The target is a DUF1871 domain-containing protein from Microbacterium.

Target sequence: MQTSSPPRSLSPAALRVRAILWEWDPIGVRDIGDGWPDDEYDDLIIPILEALASGPALDELAADLRTVIEVDYGLPSPDGCHDVAALLLRLGD

Starting nanobody, numbered sequentially: QLQLVESGGGLVQAGGSMRLSCAASRNISLLYSGWHRQAPGKQRELVAKILVKGTDYADSVKGRFTISRDNTKNTVYLQMNSLKVEDTAVYYCAAYDSSTREYYWGQGTQVTVSS

Predicted structure:
């Protein structure tokens, strides 16, 4: 017998982070075509929320996001890290 | 200027367990970090690393060691079980600070496994 993980239930903040990441799309999965899940970046949501709780500077958060793409995904430096960091910082209502 | 401070080392009998801690001076939830070790007369070697997307281990410690972190405390842990005399080394915490593009290292903590 195998049980799956509980259904994912995202807080409003987590849903906003997901939407920002999907729009940013640093891997470029939206351009590949149909069939790609809209949860491709979901592993980043909790770490980003934890980083935001620390009150990071814009440049620090932007650099951290760049490095996640470079190191965790093994890709070239993405565009838009500062813009994404600015949007994320504004989520603190 | 990321600062890392290791703690938790000491003397333990073979077969025993020990947990190392590494307190960081800033949030590390998005950073690459890990544990390395250096035994006398040997090169420093990676033991375990933790990334946003997962963890990885040296073959010699797989199944015995677990890396984890508590991002609310800016702390990385290494749980070491089924310790062997060969695990005797100074253990160093390391993290890559994205803003400076540099690795930072703690001062190290000695782990000694007696038979």
């Amino acid at each position: 017998m195998q049980t799956s993980s509980p259904p994912r239930s995202l807080s409003p903040a987590a849903l906003r982070v997901r939407a920002i990441l999907w729009e940013w799309d640093p891997i470029g999965v939206r351009d590949i075509g149909d069939g790609w899940p809209d949860d491709e970046y979901d592993d980043l949501i909790i770490p980003i929320l934890e980083a935001l709780a620390s009150g990071p500077a814009l440049d620090e958060l932007a650099a951290d996001l760049r490095t996640v793409i470079e190191v965790d995904y093994g890709l070239p430096s993405p565009d838009g890290c500062h813009d994404v960091a600015a949007l994320l910082l504004r989520l603190g209502d | 200027q990321l600062q890392l401070v290791e703690s938790g080392g000491g003397l333990v009998q073979a077969g025993g367990s020990m947990r190392l801690s590494c307190a960081a001076s800033r949030n590390i939830s998005l950073l690459y970090s890990g544990w390395h070790r250096q035994a006398p007369g040997k090169q420093r070697e990676l033991v375990a690393k933790i990334l946003v997307k997962g963890t990885d281990y040296a073959d010699s410690v797989k199944g015995r060691f677990t890396i984890s972190r508590d991002n609310t405390k800016n702390t990385v842990y290494l749980q070491m079980n089924s310790l062997k005399v060969e695990d005797t080394a100074v253990y160093y915490c390391a993290a890559y600070d994205s803003s400076t593009r540099e690795y930072y290292w703690g001062q190290g903590t000695q782990v000694t496994v007696s038979s």

All structures and outcomes here are computed predictions, and real binding may differ.

The first design makes the edit Y32F in the binder's CDR1, where the tyrosine only grazes target V71. Predicted affinity decreases sharply. The nanobody can no longer be placed reliably on the target, a loss that so light a contact does not explain. The starting sequence remains the baseline.

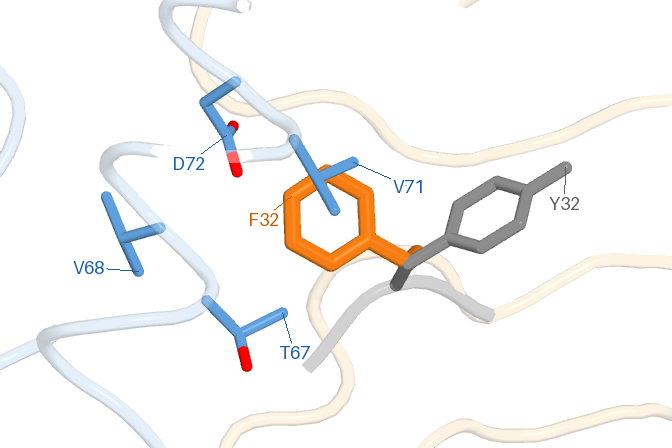
Y32F overlaid on the baseline pose near target V71 and D72, with the old side chain gray, the new one orange and target residues blue. Each close-up shows one of several predicted models, with close polar atoms joined by dashes; a bond that most other predictions lack is treated as absent in the text.

R26N replaces a CDR1 arginine that lies against target E60 and forms salt bridges with E60 and D64. This design is expected to be a much weaker binder. Its placement is uncertain, probably because a short, neutral asparagine cannot pair with those carboxylates as arginine does.

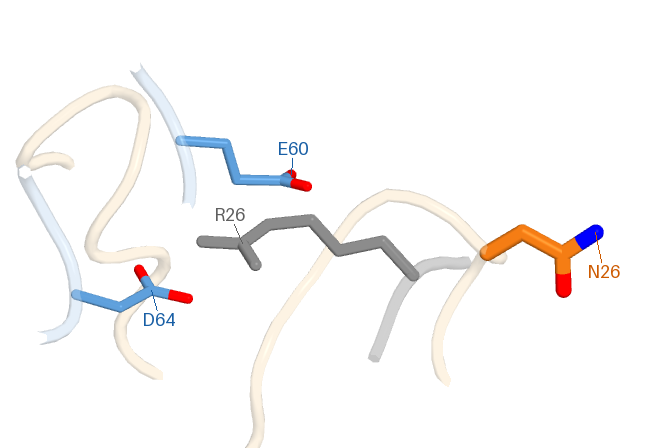
R26N overlaid on the baseline pose, with target E60 and D64.

In CDR1, S29Y changes a serine that touches target P47 and hydrogen bonds to the backbone of P47 and A51. Computed binding goes down, and no clear binding mode emerges. Serine can hold its hydroxyl close to a helix backbone, where a tyrosine ring may not fit.

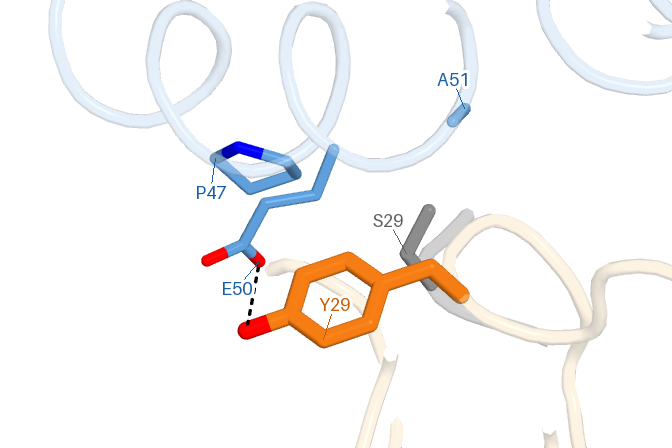
S29Y beside target P47, E50 and A51.

L51F and K53G come together in CDR2. L51 rests on target D72, while K53 forms a salt bridge with target D43, contacts D72 and Y73, and makes a backbone hydrogen bond to D72. Predicted affinity is higher, and the design becomes the baseline. F51 still rests on D72, G53 only brushes D43 and D72, and binder Y32 and Y96 now meet target V71. The larger ring may seat the loops better, though this comparison cannot separate the edits.

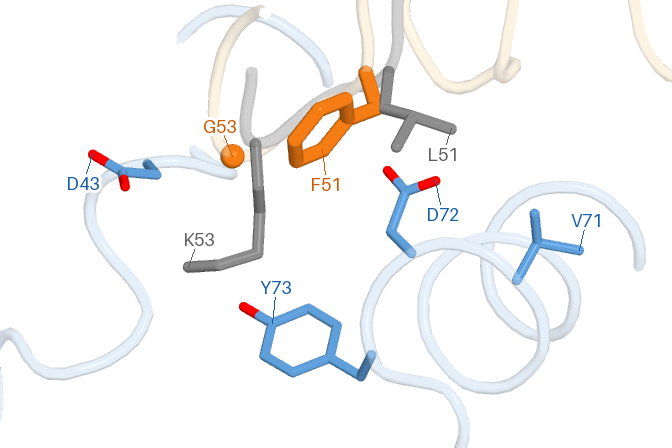
L51F and K53G with target D43, V71, D72 and Y73.

The next design pairs L30E with F51R. L30 in CDR1 nestles among target P47, I48, A51, D64 and V68, and F51 touches target D72. The result is far inferior by the score, with no dependable pose. Burying a glutamate among nonpolar residues and beside an aspartate is probably costly, but the arginine may also contribute.

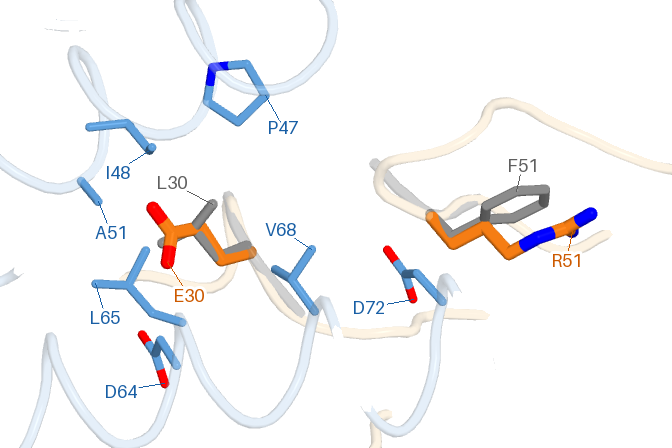
L30E and F51R overlaid on the baseline pose, with target P47, I48, A51, D64, V68 and D72.

N27V and S98V put valine at two polar positions. N27 in CDR1 touches target S54. S98 in CDR3 sits against target A63 and D64, hydrogen bonds to D64 and T67, and makes a backbone hydrogen bond to R66. Predicted affinity is much lower, and the complex is poorly defined. Valine has no side-chain hydrogen bonding, which could matter at position 98, although either edit may be responsible.

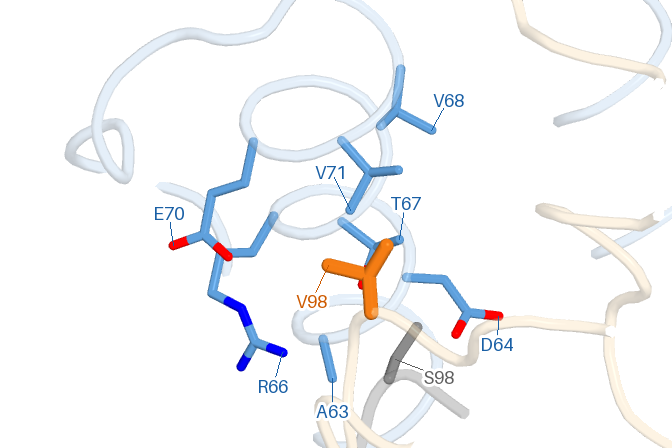
S98V overlaid on the baseline pose near target A63, D64, R66 and T67.

Y96S removes a CDR3 ring that lies across target T67 and V71. Computed binding goes down steeply. The nanobody has no settled position, perhaps because serine is too small to cover this patch of helix.

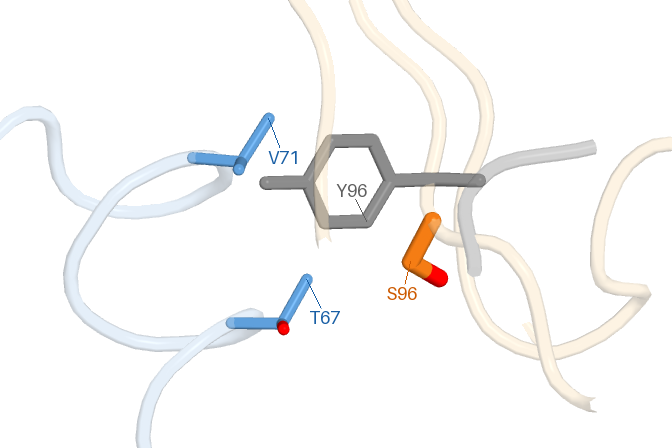
Y96S with target T67 and V71.

R26T is combined with Y32F, changing the arginine paired with target E60 and D64 and the tyrosine now resting on target V71. A far weaker binder is expected, and its pose is unresolved. Threonine cannot form the salt bridges, and Y32F is unfavorable alone in the starting sequence, so both edits are suspect.

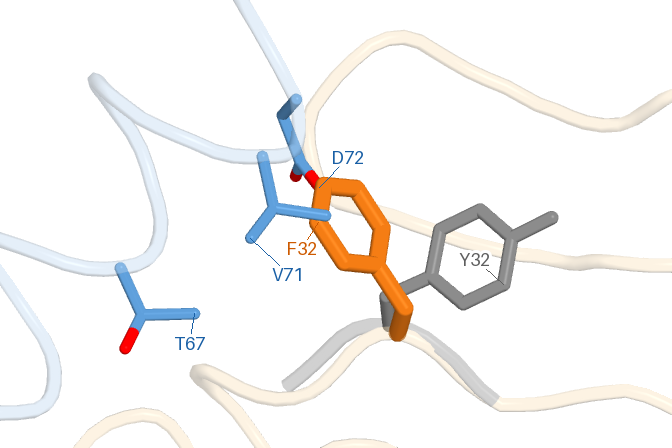
Y32F overlaid on the baseline pose, with target T67, V71 and D72.

G53K returns lysine to a position where glycine hardly reaches target D43 and D72. Predicted affinity increases, and the edit is carried forward. K53 regains its salt bridge to D43, its backbone hydrogen bond to D72 and its packing against D72 and Y73. These apparently outweigh the packing lost by binder Y96 on target V71 and by binder S98 on target D64. The new baseline differs from the start only by L51F, so that edit is favorable on its own.

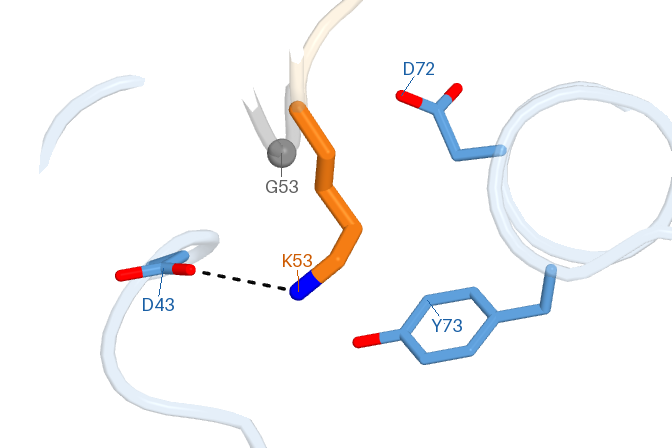
G53K with target D43, D72 and Y73.

N27I swaps the CDR1 asparagine next to target S54 for isoleucine. By the score, this design is greatly inferior, and it cannot be docked with confidence. A branched, nonpolar side chain may suit this polar spot poorly, which would also fit the design containing N27V.

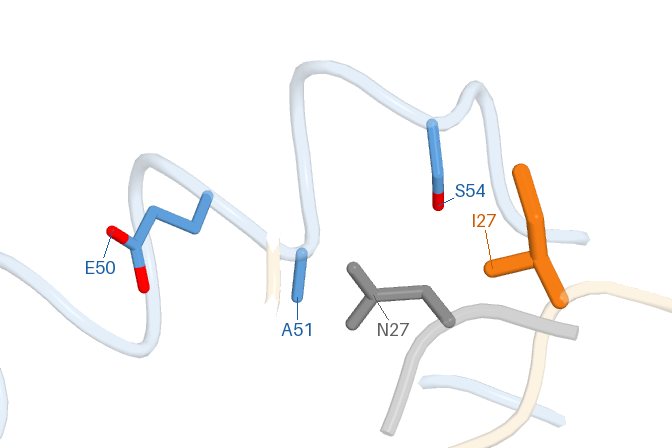
N27I overlaid on the baseline pose, with target E50, A51 and S54.

S98W alters the CDR3 serine that touches target A63 and hydrogen bonds with D64, T67 and, through the backbone, R66. There is a large decrease in predicted affinity, and no reliable pose remains. Like valine, tryptophan adds bulk and removes the hydroxyl, suggesting that this site calls for a small polar residue.

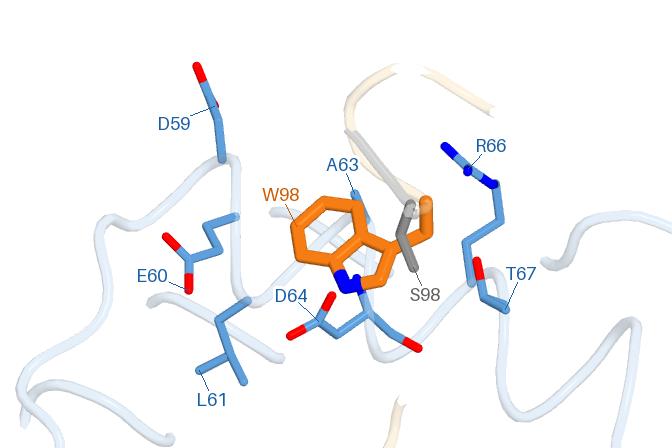
S98W overlaid on the baseline pose near target A63, D64, R66 and T67.

Another design carries R26Y and V52N. R26 bridges target E60 and D64, while V52 in CDR2 contacts target L44, P47 and D72 and makes a backbone hydrogen bond to D72. Computed binding goes far down, leaving the arrangement of the complex in doubt. The cause could be the lost positive charge, a polar amide facing L44 and P47, or both.

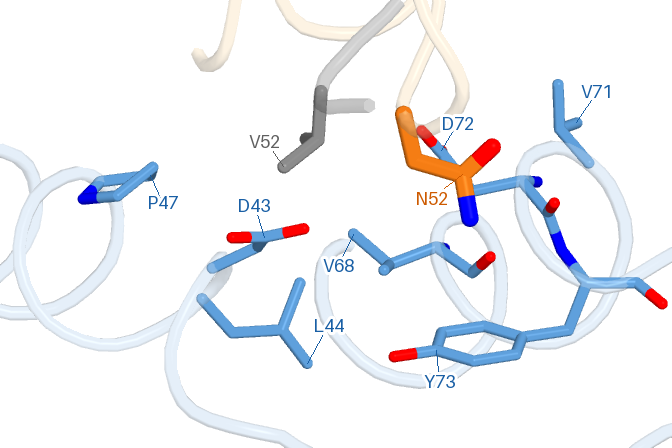
V52N overlaid on the baseline pose near target L44, P47 and D72.

R101G removes a CDR3 arginine that lies against target R66, close to a charge of the same sign. Predicted affinity is far lower. G101 makes no lasting contact, and binder S98 loses its hydrogen bonds to target D64 and R66. Despite the like charges, the arginine may support the loop's shape, whereas a flexible glycine lets it shift.

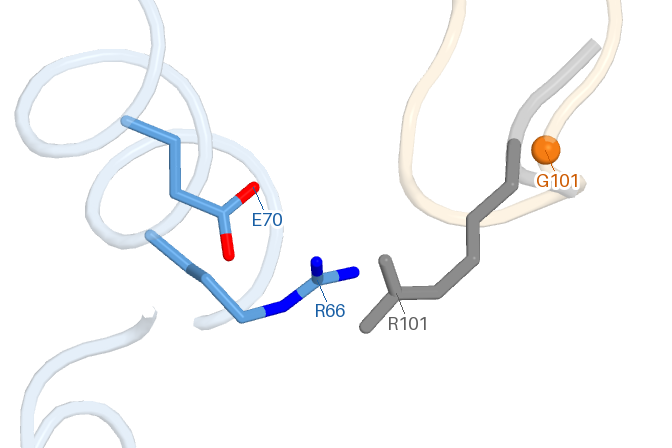
R101G with target R66 and E70.

L31N changes a CDR1 leucine that only skims target D64. The design is expected to bind much more weakly and has no well-defined pose. Target contacts do not account for this, though the leucine might help organize its own loop.

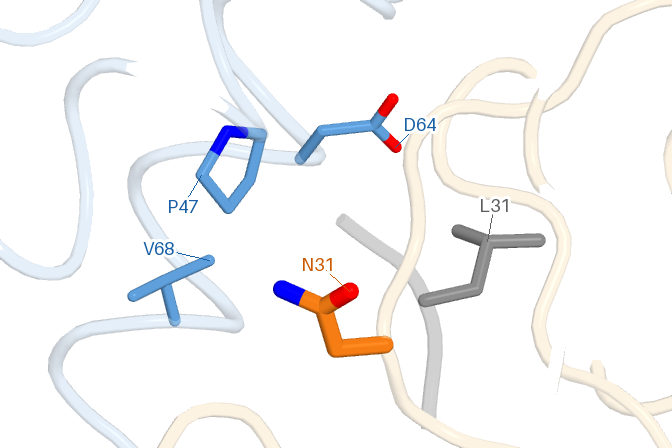
L31N overlaid on the baseline pose, with target P47, D64 and V68.

L30I and Y96L alter the leucine surrounded by target P47, I48, A51, D64 and V68 and the tyrosine on target T67. Predicted affinity decreases greatly, and the binding mode becomes unclear. Both new residues are hydrophobic, so greasiness alone seems insufficient at one or both sites, and shape may matter.

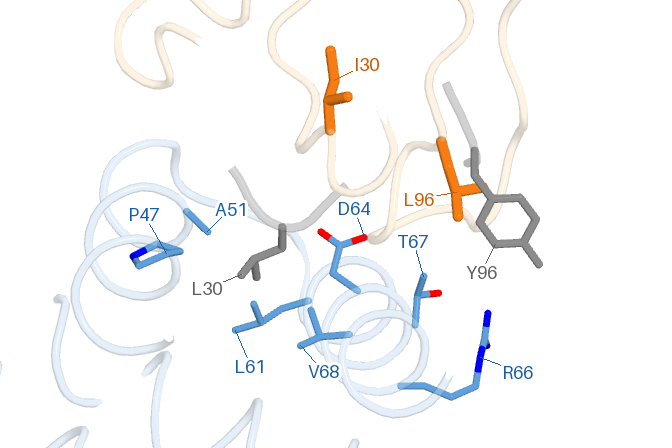
L30I and Y96L overlaid on the baseline pose near target P47, A51, D64, T67 and V68.

Y32V shortens the CDR1 side chain that rests on target V71. This design is superior by the score and becomes the baseline. V32 keeps the contact with V71, so the contacts alone do not explain the gain. A compact aliphatic group may fit better than a ring, though that leaves open why phenylalanine fares so much worse than tyrosine.

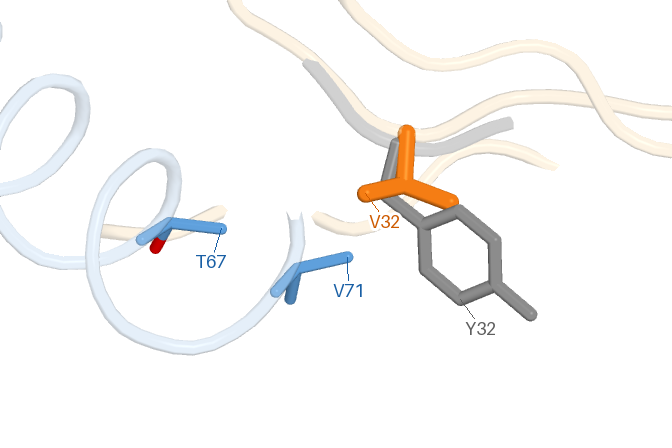
Y32V with target T67 and V71.

T100S trims a methyl group from a CDR3 residue with no persistent target contact. Predicted affinity is about unchanged, and the baseline keeps threonine. S100 also stays off the target, which probably explains the tolerance. Binder R101 gains a salt bridge to target E70 without evident benefit.

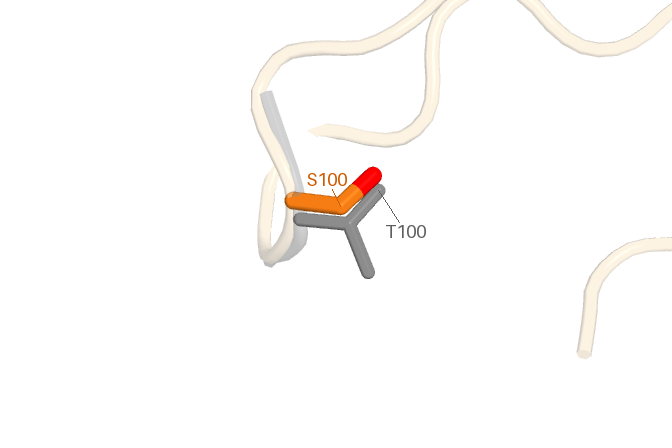
T100S, with no target residue near enough to draw.

The best design overall carries Y32V and L51F. Its predicted affinity is far higher than that of the start, and its interface is modelled with confidence.

Final sequence: QLQLVESGGGLVQAGGSMRLSCAASRNISLLVSGWHRQAPGKQRELVAKIFVKGTDYADSVKGRFTISRDNTKNTVYLQMNSLKVEDTAVYYCAAYDSSTREYYWGQGTQVTVSS

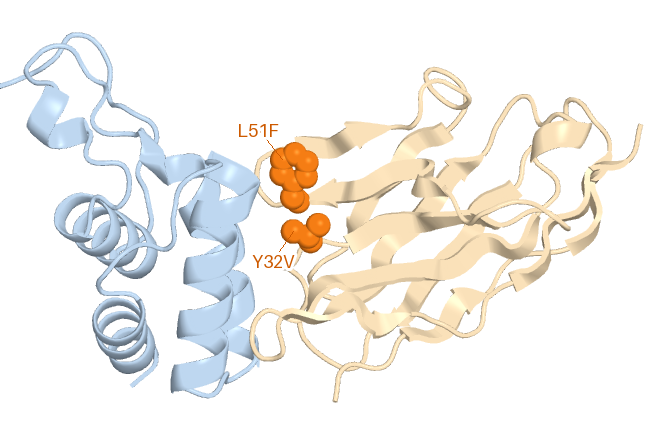
The final complex, with the target pale blue, the binder pale orange and the side chains from Y32V and L51F as orange spheres.

On this acidic, helical surface, the predictions favor a binder with positive charges flanking closely fitted nonpolar contacts. Binder R26 pairs with target E60 and D64, and binder K53 with target D43. Between them, leucine at position 30 fills the site around target P47, I48, A51 and V68, and valine at 52 covers target L44 and P47. Valine is preferred at 32 against target V71, phenylalanine at 51 against D72, and tyrosine at 96 against T67. Small serines at 29 and 98 supply close hydrogen bonds, and binder framework residue N71, which is not varied, adds one to target E50.

The predictions disfavor neutral replacements for R26, bulk at 29 or 98, branched nonpolar residues at 27 and phenylalanine at 32. Glutamate or isoleucine at 30 and asparagine at 52 also look risky, though they appear only alongside other edits. Binder L31 and R101 are best retained, since neither a faint contact nor a nearby like charge shows that a residue is dispensable.